Shaping a minibinder against a Thalassotalea DUF4488 protein

We started from a helical minibinder of 73 residues, modelled with its second, third and fourth helices against the strands and loops of a DUF4488 domain-containing protein from Thalassotalea. All structures were predicted, and every binding outcome was computed from their interfaces rather than measured.

Target: MKVNHVILILSLSCISLCGWASNNPFIGTWQLVSGEYVNNKNETITYKSIGIRSQKVIGEKHFSFVTFSQDKFWAAGTGSYQFTNTTYSEKPSMASYPLEGNGVYTFHYEMKNDQWHNSRWHDGKRVEYEIWQKVQ

Starting binder: MSESERELLARAREILRNNGSDAEVVVEVADELIEAGLLPFPPGFRLSLEDDASPEKVRERSEYILEIIEELE

The predicted pose of the binder on its target:
């Protein structure tokens, strides 16, 4: 390596190499542990109360999920995803339900104790919250 | 299907027929049907109707819900 690599390369290259290559925490298979959302009457509805079960499979660039409610097929979708240090966004390209708008779903996330916590916010209020556990 | 479920579906149909381009109305109807176990879509289904959705997009979603209601009846 050449003259200028010592300082700039160490700081930026370490961030670039560590941050992007080794730090994609989403790759894997995930099982929904719990979730909730706030309905139009400002009531909290748990996924358990409507029998939601879901699994999500995430590769390097794409996601797929399947969801059942009370052992009946509910929804499925696949598409691309992107993330930052604080956001996780999905863009479905194929789904069991209509795709419309710009089609991007953006969540704030946090990885805690090997669990993926996903939240969506509207006007400063949390309106959706999910916890996922990696299966393998 | 129970009589109360039939009444909910009939009310939802009437609301969507009259207000099917109003995103807030469509989200409210969807929430009621999901909670009743009658609309088999995830809560994320309604996320695409955020404040910037055009009335045409909202109406397309409303028409899709109406088709599901018809299949249940």
């Amino acid at each position: 390596m050449k003259v200028n690599h010592v300082i700039l390369i160490l700081s930026l290259s370490c961030i670039s190499l560590c941050g992007w290559a080794s730090n994609n925490p989403f790759i894997g298979t995930w099982q929904l542990v719990s979730g909730e959302y706030v309905n139009n009457k400002n009531e909290t509805i748990t996924y358990k109360s409507i029998g939601i079960r879901s699994q999500k499979v995430i590769g390097e660039k794409h996601f797929s999920f399947v969801t059942f409610s009370q052992d009946k097929f509910w929804a499925a979708g696949t598409g691309s995803y992107q993330f930052t240090n604080t956001t996780y966004s999905e863009k479905p390209s194929m789904a069991s339900y209509p795709l419309e708008g710009n089609g991007v779903y953006t969540f704030h996330y946090e990885m805690k104790n090997d669990q993926w916590h996903n939240s969506r916010w509207h006007d400063g209020k949390r309106v959706e919250y999910e916890i996922w556990q990696k299966v393998q | 299907m129970s009589e109360s479920e039939r009444e909910l579906l009939a009310r939802a149909r009437e609301i969507l027929r009259n207000n099917g381009s109003d995103a807030e109305v469509v989200v409210e109807v969807a929430d009621e049907l999901i909670e009743a176990g009658l609309l088999p879509f995830p809560p994320g289904f309604r996320l695409s109707l955020e404040d910037d959705a055009s009335p045409e997009k909202v109406r397309e979603r409303s028409e899709y819900i109406l088709e599901i209601i018809e299949e249940l009846e």

The binder's helix 2 lay along target Asn39, Asn40 and Ile45, and its loop residue Pro40 rested on target Trp74. Helix 3 reached target Arg120 through Leu47, while helix 4 met the target loop around Pro98 and Glu100.

1. The first trial changed binder valine 27 to methionine, in helix 2, where the valine only grazed target Asn40. The variant was predicted to bind better and became the current lead. Met27 packed against Asn40, as did binder Asp31, so the longer, flexible side chain probably closed a gap.

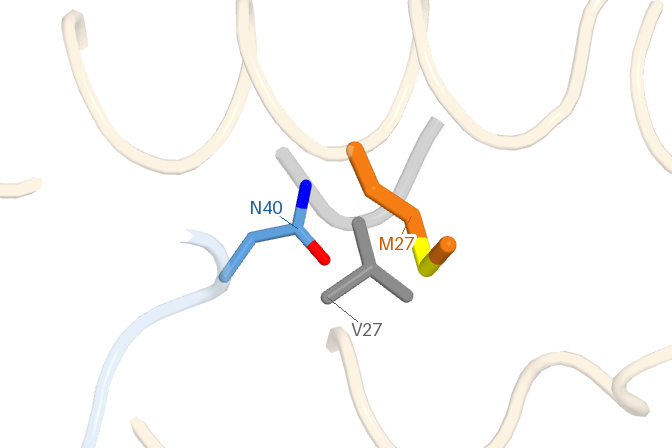
Valine 27 to methionine beside target Asn40, with the old side chain gray, the new one orange and target residues blue. Here and below, any dashes link polar atoms that lie close in one sampled model; the text counts only contacts that most of the models share.

2. Next came leucine 47 to tyrosine, in helix 3, where the leucine had no consistent target contact in the current lead. By the model's reckoning, the variant bound about as well, and it was not kept. The tyrosine found no steady partner either, which may explain the indifference, although neighbouring contacts were rearranged.

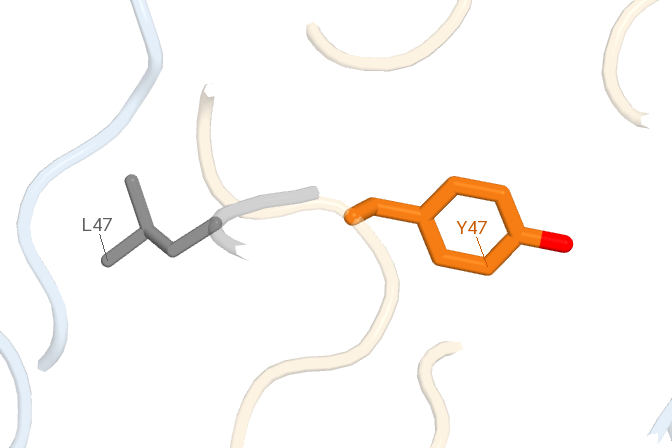
Leucine 47 to tyrosine, with the old binder laid onto the new pose and no target residue near enough to draw.

3. In helix 2 we changed isoleucine 34 to valine and glutamate 35 to alanine. Ile34 lay on target Trp74; Glu35 hydrogen-bonded to target Asn39 and packed on Ile45, close to the like-charged Glu43. Together the substitutions lowered predicted affinity. Valine still reached Trp74, but alanine merely brushed target Ile50. Losing the glutamate's contacts may have outweighed any relief from repulsion.

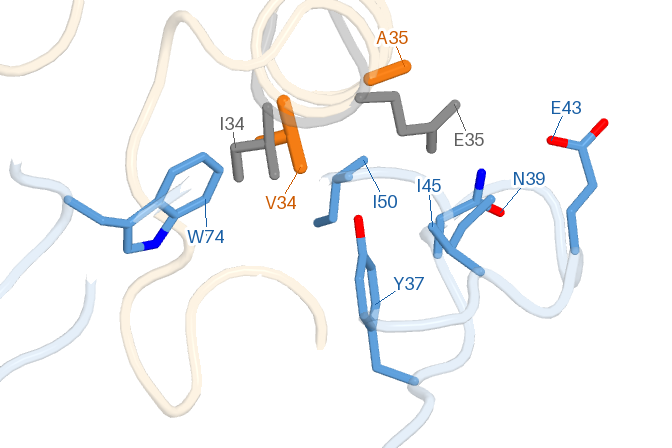
Isoleucine 34 to valine and glutamate 35 to alanine, with target Asn39, Glu43, Ile45, Ile50 and Trp74.

4. This trial paired proline 40 to tyrosine with glycine 44 to isoleucine. The loop proline rested on target Trp74, while the glycine, in helix 3, hardly reached target Arg120 and Glu128. Computed affinity rose, and the pair entered the current lead. In a shifted pose, Tyr40 spanned target Trp74, Ala75 and Tyr97, and Ile44 met target Gly103 and Tyr105. Binder Pro43 and Leu47 also settled on Tyr105. The added nonpolar packing plausibly outweighed a few lost contacts, including a backbone hydrogen bond to Trp74.

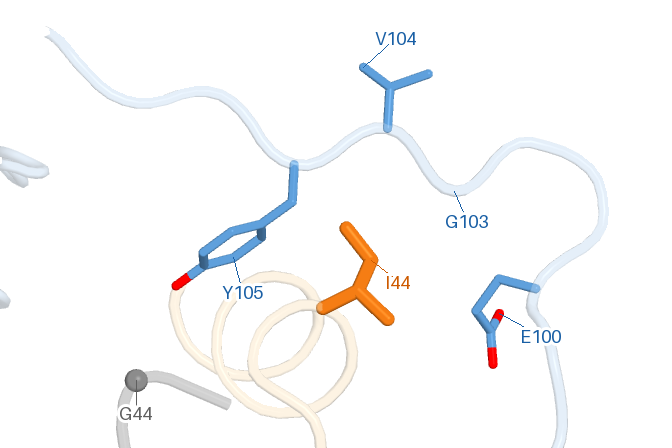
Glycine 44 to isoleucine near target Gly103 and Tyr105, with the old binder laid onto the new pose.

5. Back in helix 2, we tried methionine 27 to phenylalanine and aspartate 31 to glutamate. Met27 touched target Asn40; Asp31 packed on target Asn39 and hydrogen-bonded to the Asn40 backbone. The pair was predicted to be highly detrimental. Phe27 kept its contact, but Glu31 bonded to target Tyr37 instead, and binder Glu28 and Glu35 lost packing. The larger residues may have disturbed the helix's fit.

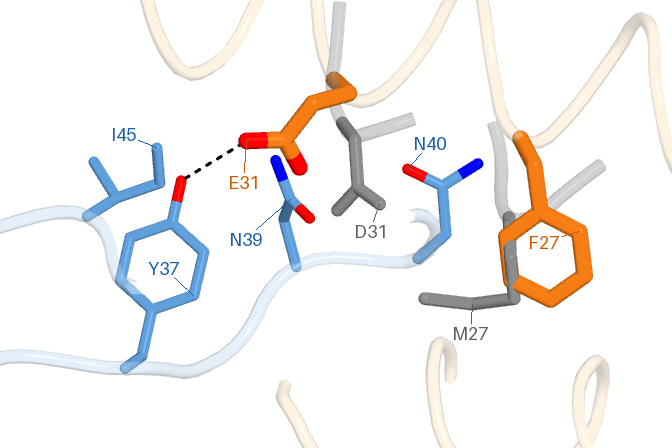
Methionine 27 to phenylalanine and aspartate 31 to glutamate, with target Tyr37, Asn39 and Asn40.

6. We then combined glutamate 28 to tyrosine with isoleucine 44 to histidine. Glu28, in helix 2, lay against target Asn40, and Ile44 against target Gly103 and Tyr105. The modelled variant bound worse. Tyr28 scarcely touched Asn40, and the pose moved, placing His44 by target Phe107, Arg120 and Glu128. Helix 3 lost its packing on target Tyr105 and Pro98, a surface that a more polar residue may suit poorly.

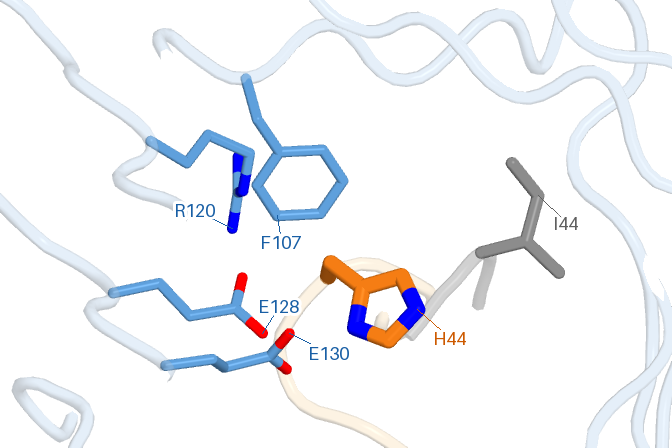
Isoleucine 44 to histidine near target Phe107, Arg120 and Glu128, with the old binder laid onto the new pose.

7. The substitutions here were phenylalanine 45 to arginine, in helix 3, and arginine 61 to tryptophan, in helix 4. Phe45 packed on target Pro98, and Arg61 formed a salt bridge with target Glu100. The model judged the variant weaker than the current lead. In an altered pose, Arg45 hydrogen-bonded to target Tyr105 and Trp61 lay on target Tyr97 and Pro98. These gains apparently did not repay the lost salt bridge and helix 3 packing.

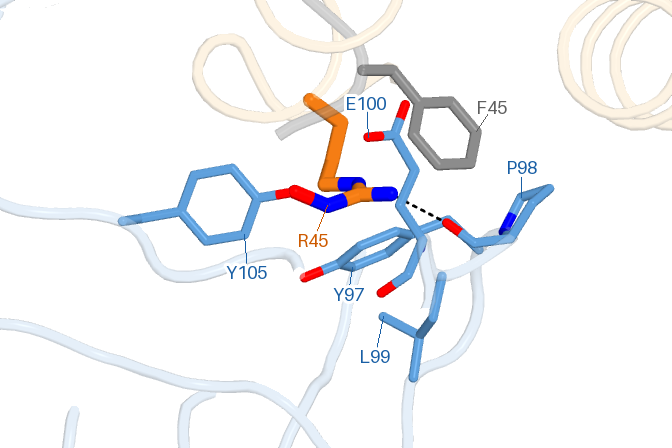
Phenylalanine 45 to arginine, with target Tyr97, Pro98, Glu100 and Tyr105.

8. Within helix 3, we changed isoleucine 44 to leucine and arginine 46 to lysine. Ile44 contacted target Gly103 and Tyr105; Arg46 only skimmed target Tyr37, Val38, Asn39 and Arg120. The substitutions increased predicted affinity, making this the current lead. Leu44 added target Val104 to its contacts, and Lys46 formed a salt bridge with target Glu128, despite the positive Arg120 nearby. Either the fuller packing or the charge pair could have helped.

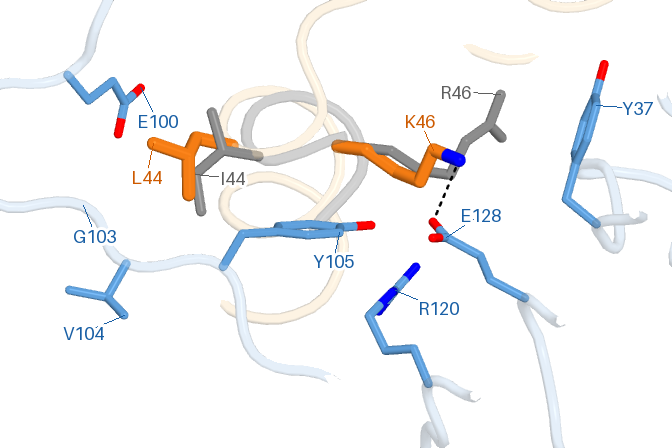
Isoleucine 44 to leucine and arginine 46 to lysine, with target Gly103, Val104, Tyr105, Arg120 and Glu128.

9. Leucine 39 to aspartate came with glutamate 50 to asparagine. The loop leucine grazed target Trp74, while Glu50, in helix 3, made a salt bridge with target Arg120 and packed on His122. Computed affinity fell sharply. The pose changed: Asp39 gained a backbone hydrogen bond to Trp74, but binder Tyr40 left target Ala75 and Tyr97. Neutral Asn50 could not sustain the salt bridge, which was probably part of the cost.

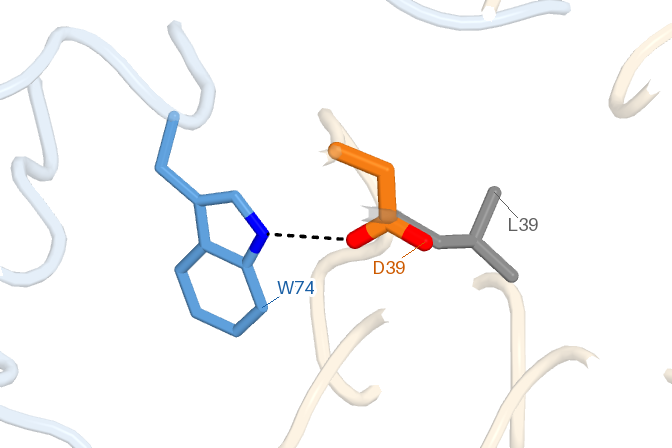
Leucine 39 to aspartate beside target Trp74.

10. We revisited leucine 47 to tyrosine, now that the leucine packed on target Tyr105 and Arg120. The substitution was predicted to be very damaging. Tyr47 kept Arg120 but traded Tyr105 for target His122 and Val127. A ring tolerated in the earlier pose seemingly fitted badly once this position helped cover Tyr105.

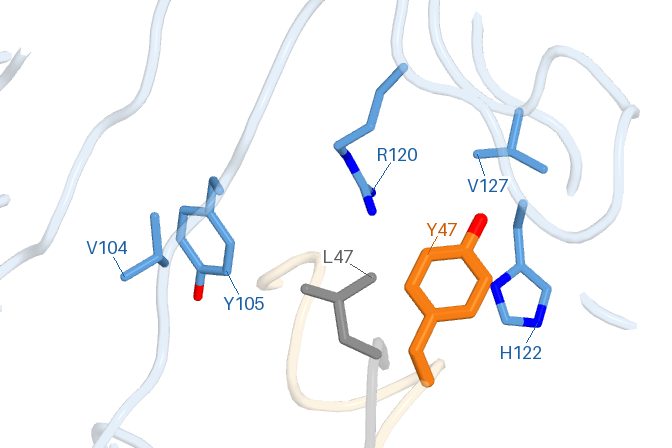
Leucine 47 to tyrosine, with target Tyr105, Arg120, His122 and Val127.

11. Leucine 47 to tyrosine was then joined by lysine 46 to arginine, replacing residues that contacted target Tyr105 and Arg120, and target Glu128, respectively. The variant was expected to bind worse than the current lead. Tyr47 again missed Tyr105, and the salt bridges of binder positions 46 and 50 both disappeared. The contacts did not explain why the decline was smaller than with tyrosine alone.

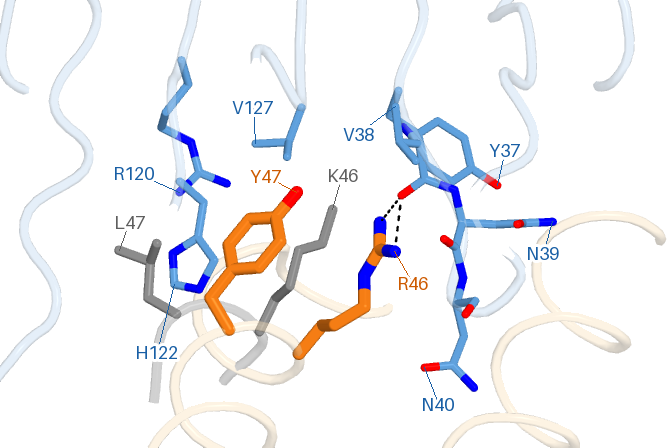
Lysine 46 to arginine and leucine 47 to tyrosine, with target Tyr37, Arg120, His122 and Val127.

12. We paired lysine 46 to arginine with serine 48 to glycine, both in helix 3. Lys46 bridged to target Glu128, and Ser48 barely reached target Glu100. The model rated this a much weaker binder. Arg46 lost the bridge and only brushed target residues 37 to 40. Glycine remained as marginal a contact as serine, but may have loosened the helix.

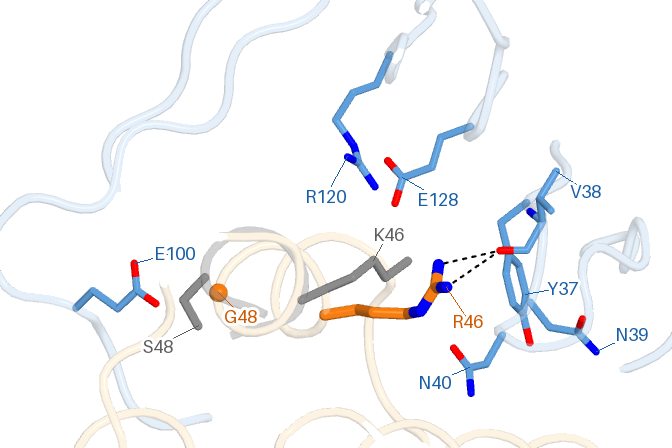
Lysine 46 to arginine and serine 48 to glycine, with target Tyr37, Glu100, Arg120 and Glu128.

13. This trial took tyrosine 40 to proline and leucine 44 to isoleucine. Tyr40 covered target Trp74, Ala75 and Tyr97, and Leu44 covered target Gly103 to Tyr105. The substitutions greatly decreased predicted affinity. Pro40 retained only Trp74, and Ile44 merely skimmed target Pro98 and Glu100. Isoleucine had packed well alongside Tyr40, suggesting that the tyrosine helped position helix 3.

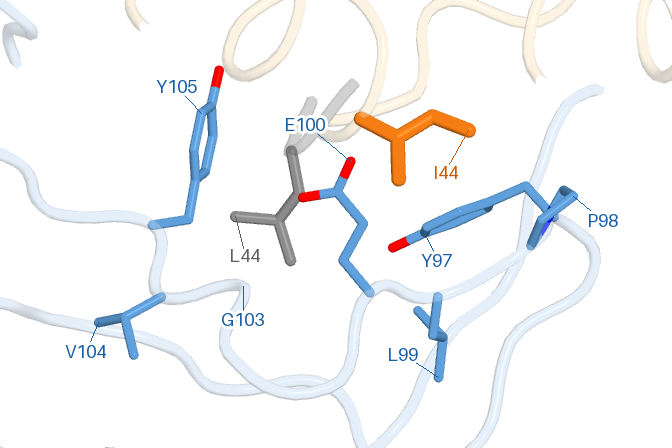
Leucine 44 to isoleucine, with target Pro98, Glu100, Gly103, Val104 and Tyr105.

14. Proline 42 to valine accompanied lysine 46 to arginine. The loop proline sat on target Tyr97, and the lysine paired with target Glu128. Modelled affinity dropped steeply. Arg46 preserved the salt bridge this time, but Val42 had no steady contact and binder Tyr40 lost target Ala75 and Tyr97, pointing to a disturbed loop.

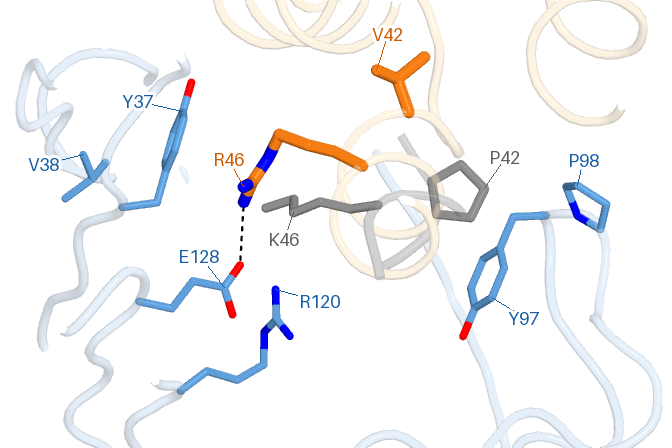
Proline 42 to valine and lysine 46 to arginine, with target Tyr37, Tyr97, Arg120 and Glu128.

15. We tested proline 42 to valine alone, again replacing the ring that touched target Tyr97. It was predicted to be strongly detrimental. Val42 reached Tyr97 and made a backbone hydrogen bond to target Trp74, but the pose shifted, taking binder Tyr40 off Tyr97 and Leu44 off target Gly103 and Tyr105. Proline's rigidity probably kept those neighbours in place.

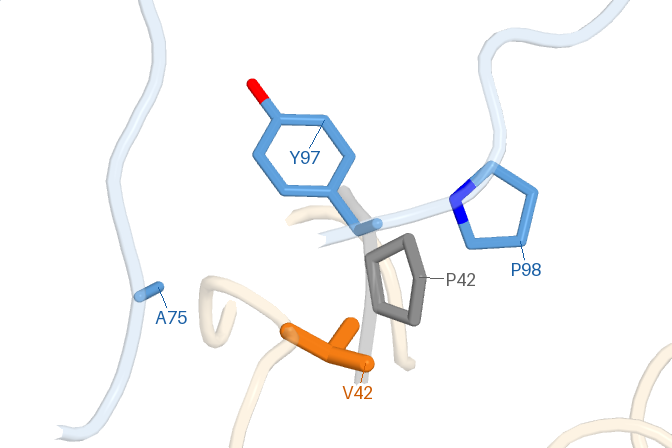
Proline 42 to valine, with target Ala75, Tyr97 and Pro98.

16. Leucine 47 to tyrosine was combined with lysine 57 to glutamate. Leu47 lay on target Tyr105 and Arg120; Lys57, in helix 4, had no lasting contact. The variant was computed to bind far worse. Glu57 found no partner, Tyr47 moved to target His122 and Val127, and binder Glu50 lost its salt bridge. The tyrosine, costly by itself in this design, was the likelier cause.

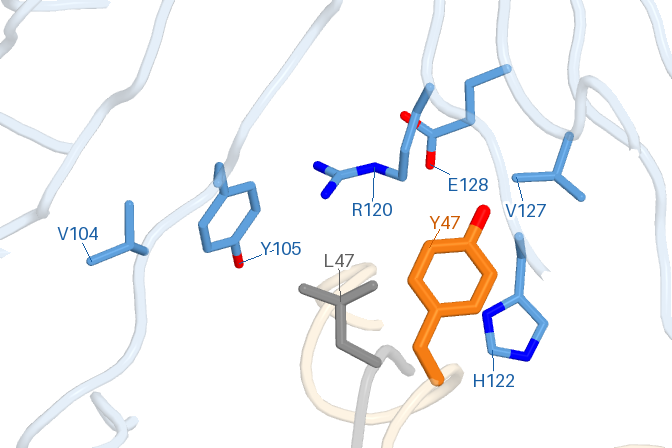
Leucine 47 to tyrosine, with target Tyr105, Arg120, His122 and Val127.

17. We changed tyrosine 40 to proline and serine 54 to threonine, both in loops. Tyr40 spanned target Trp74, Ala75 and Tyr97, whereas Ser54 had no steady partner. By the model's estimate, this was a far weaker binder. Thr54 also stayed clear, while Pro40 held only Trp74, and helix 3 lost contact with target Gly103 and Pro98. This again suggested that the aromatic ring supported the surrounding interface.

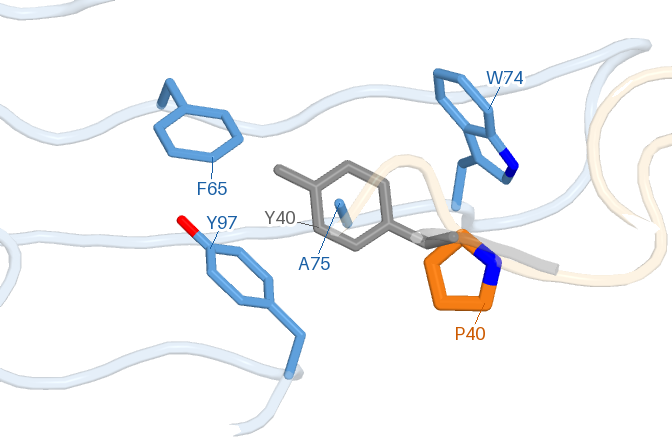
Tyrosine 40 to proline, with target Trp74, Ala75 and Tyr97.

18. Aspartate 31 to threonine came with leucine 39 to methionine. Asp31 engaged target Asn39 and the Asn40 backbone, and Leu39 lightly touched target Trp74. The pair sharply reduced predicted affinity. The model could not place this binder reliably, so no contacts could explain the result.

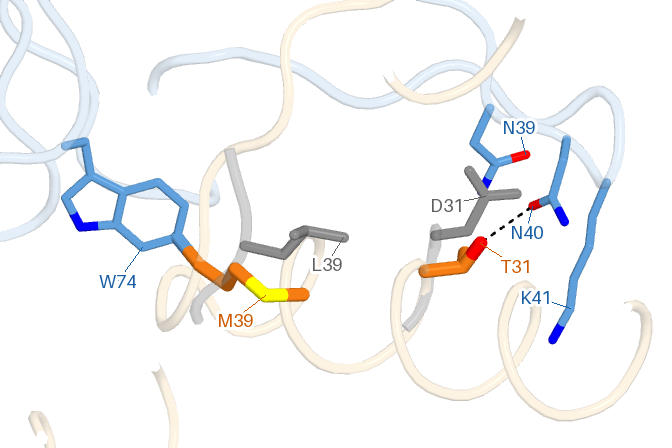
Aspartate 31 to threonine and leucine 39 to methionine, with target Asn39, Asn40 and Trp74.

The best design overall came from trial 8, carrying Met27, Tyr40, Leu44 and Lys46. It was predicted to bind far better than the starting design, with a confidently modelled interface.

Final binder: MSESERELLARAREILRNNGSDAEVVMEVADELIEAGLLYFPPLFKLSLEDDASPEKVRERSEYILEIIEELE

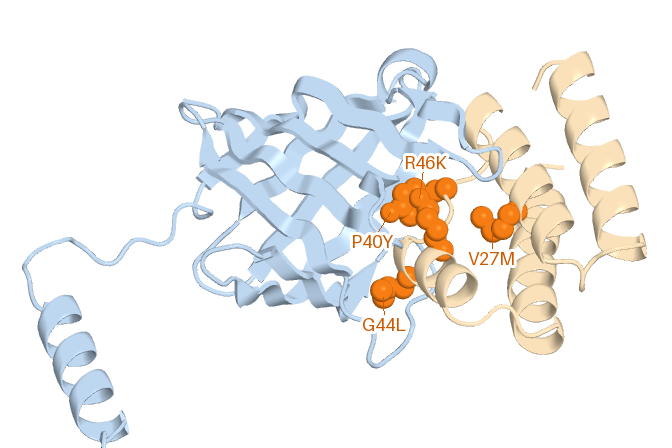
The final complex, with the target pale blue, the binder pale orange and side chains that differ from the start as orange spheres.

For this target, the predictions favored a continuous run of nonpolar packing: an aromatic residue at binder position 40 across target Trp74, Ala75 and Tyr97, a rigid proline at 42, leucines at 44 and 47 around target Tyr105, and Phe45 on target Pro98. Around it they favored complementary charges, with binder Lys46, Glu50 and Arg61 meeting target Glu128, Arg120 and Glu100. In helix 2, they favored flexible Met27 against target Asn40, with Asp31 and Glu35 supplying hydrogen bonds nearby. Many of these preferences rested on paired substitutions and remained tentative. The clearest things to avoid were valine at 42, tyrosine at 47 once that position packed on Tyr105, and, very probably, proline at 40.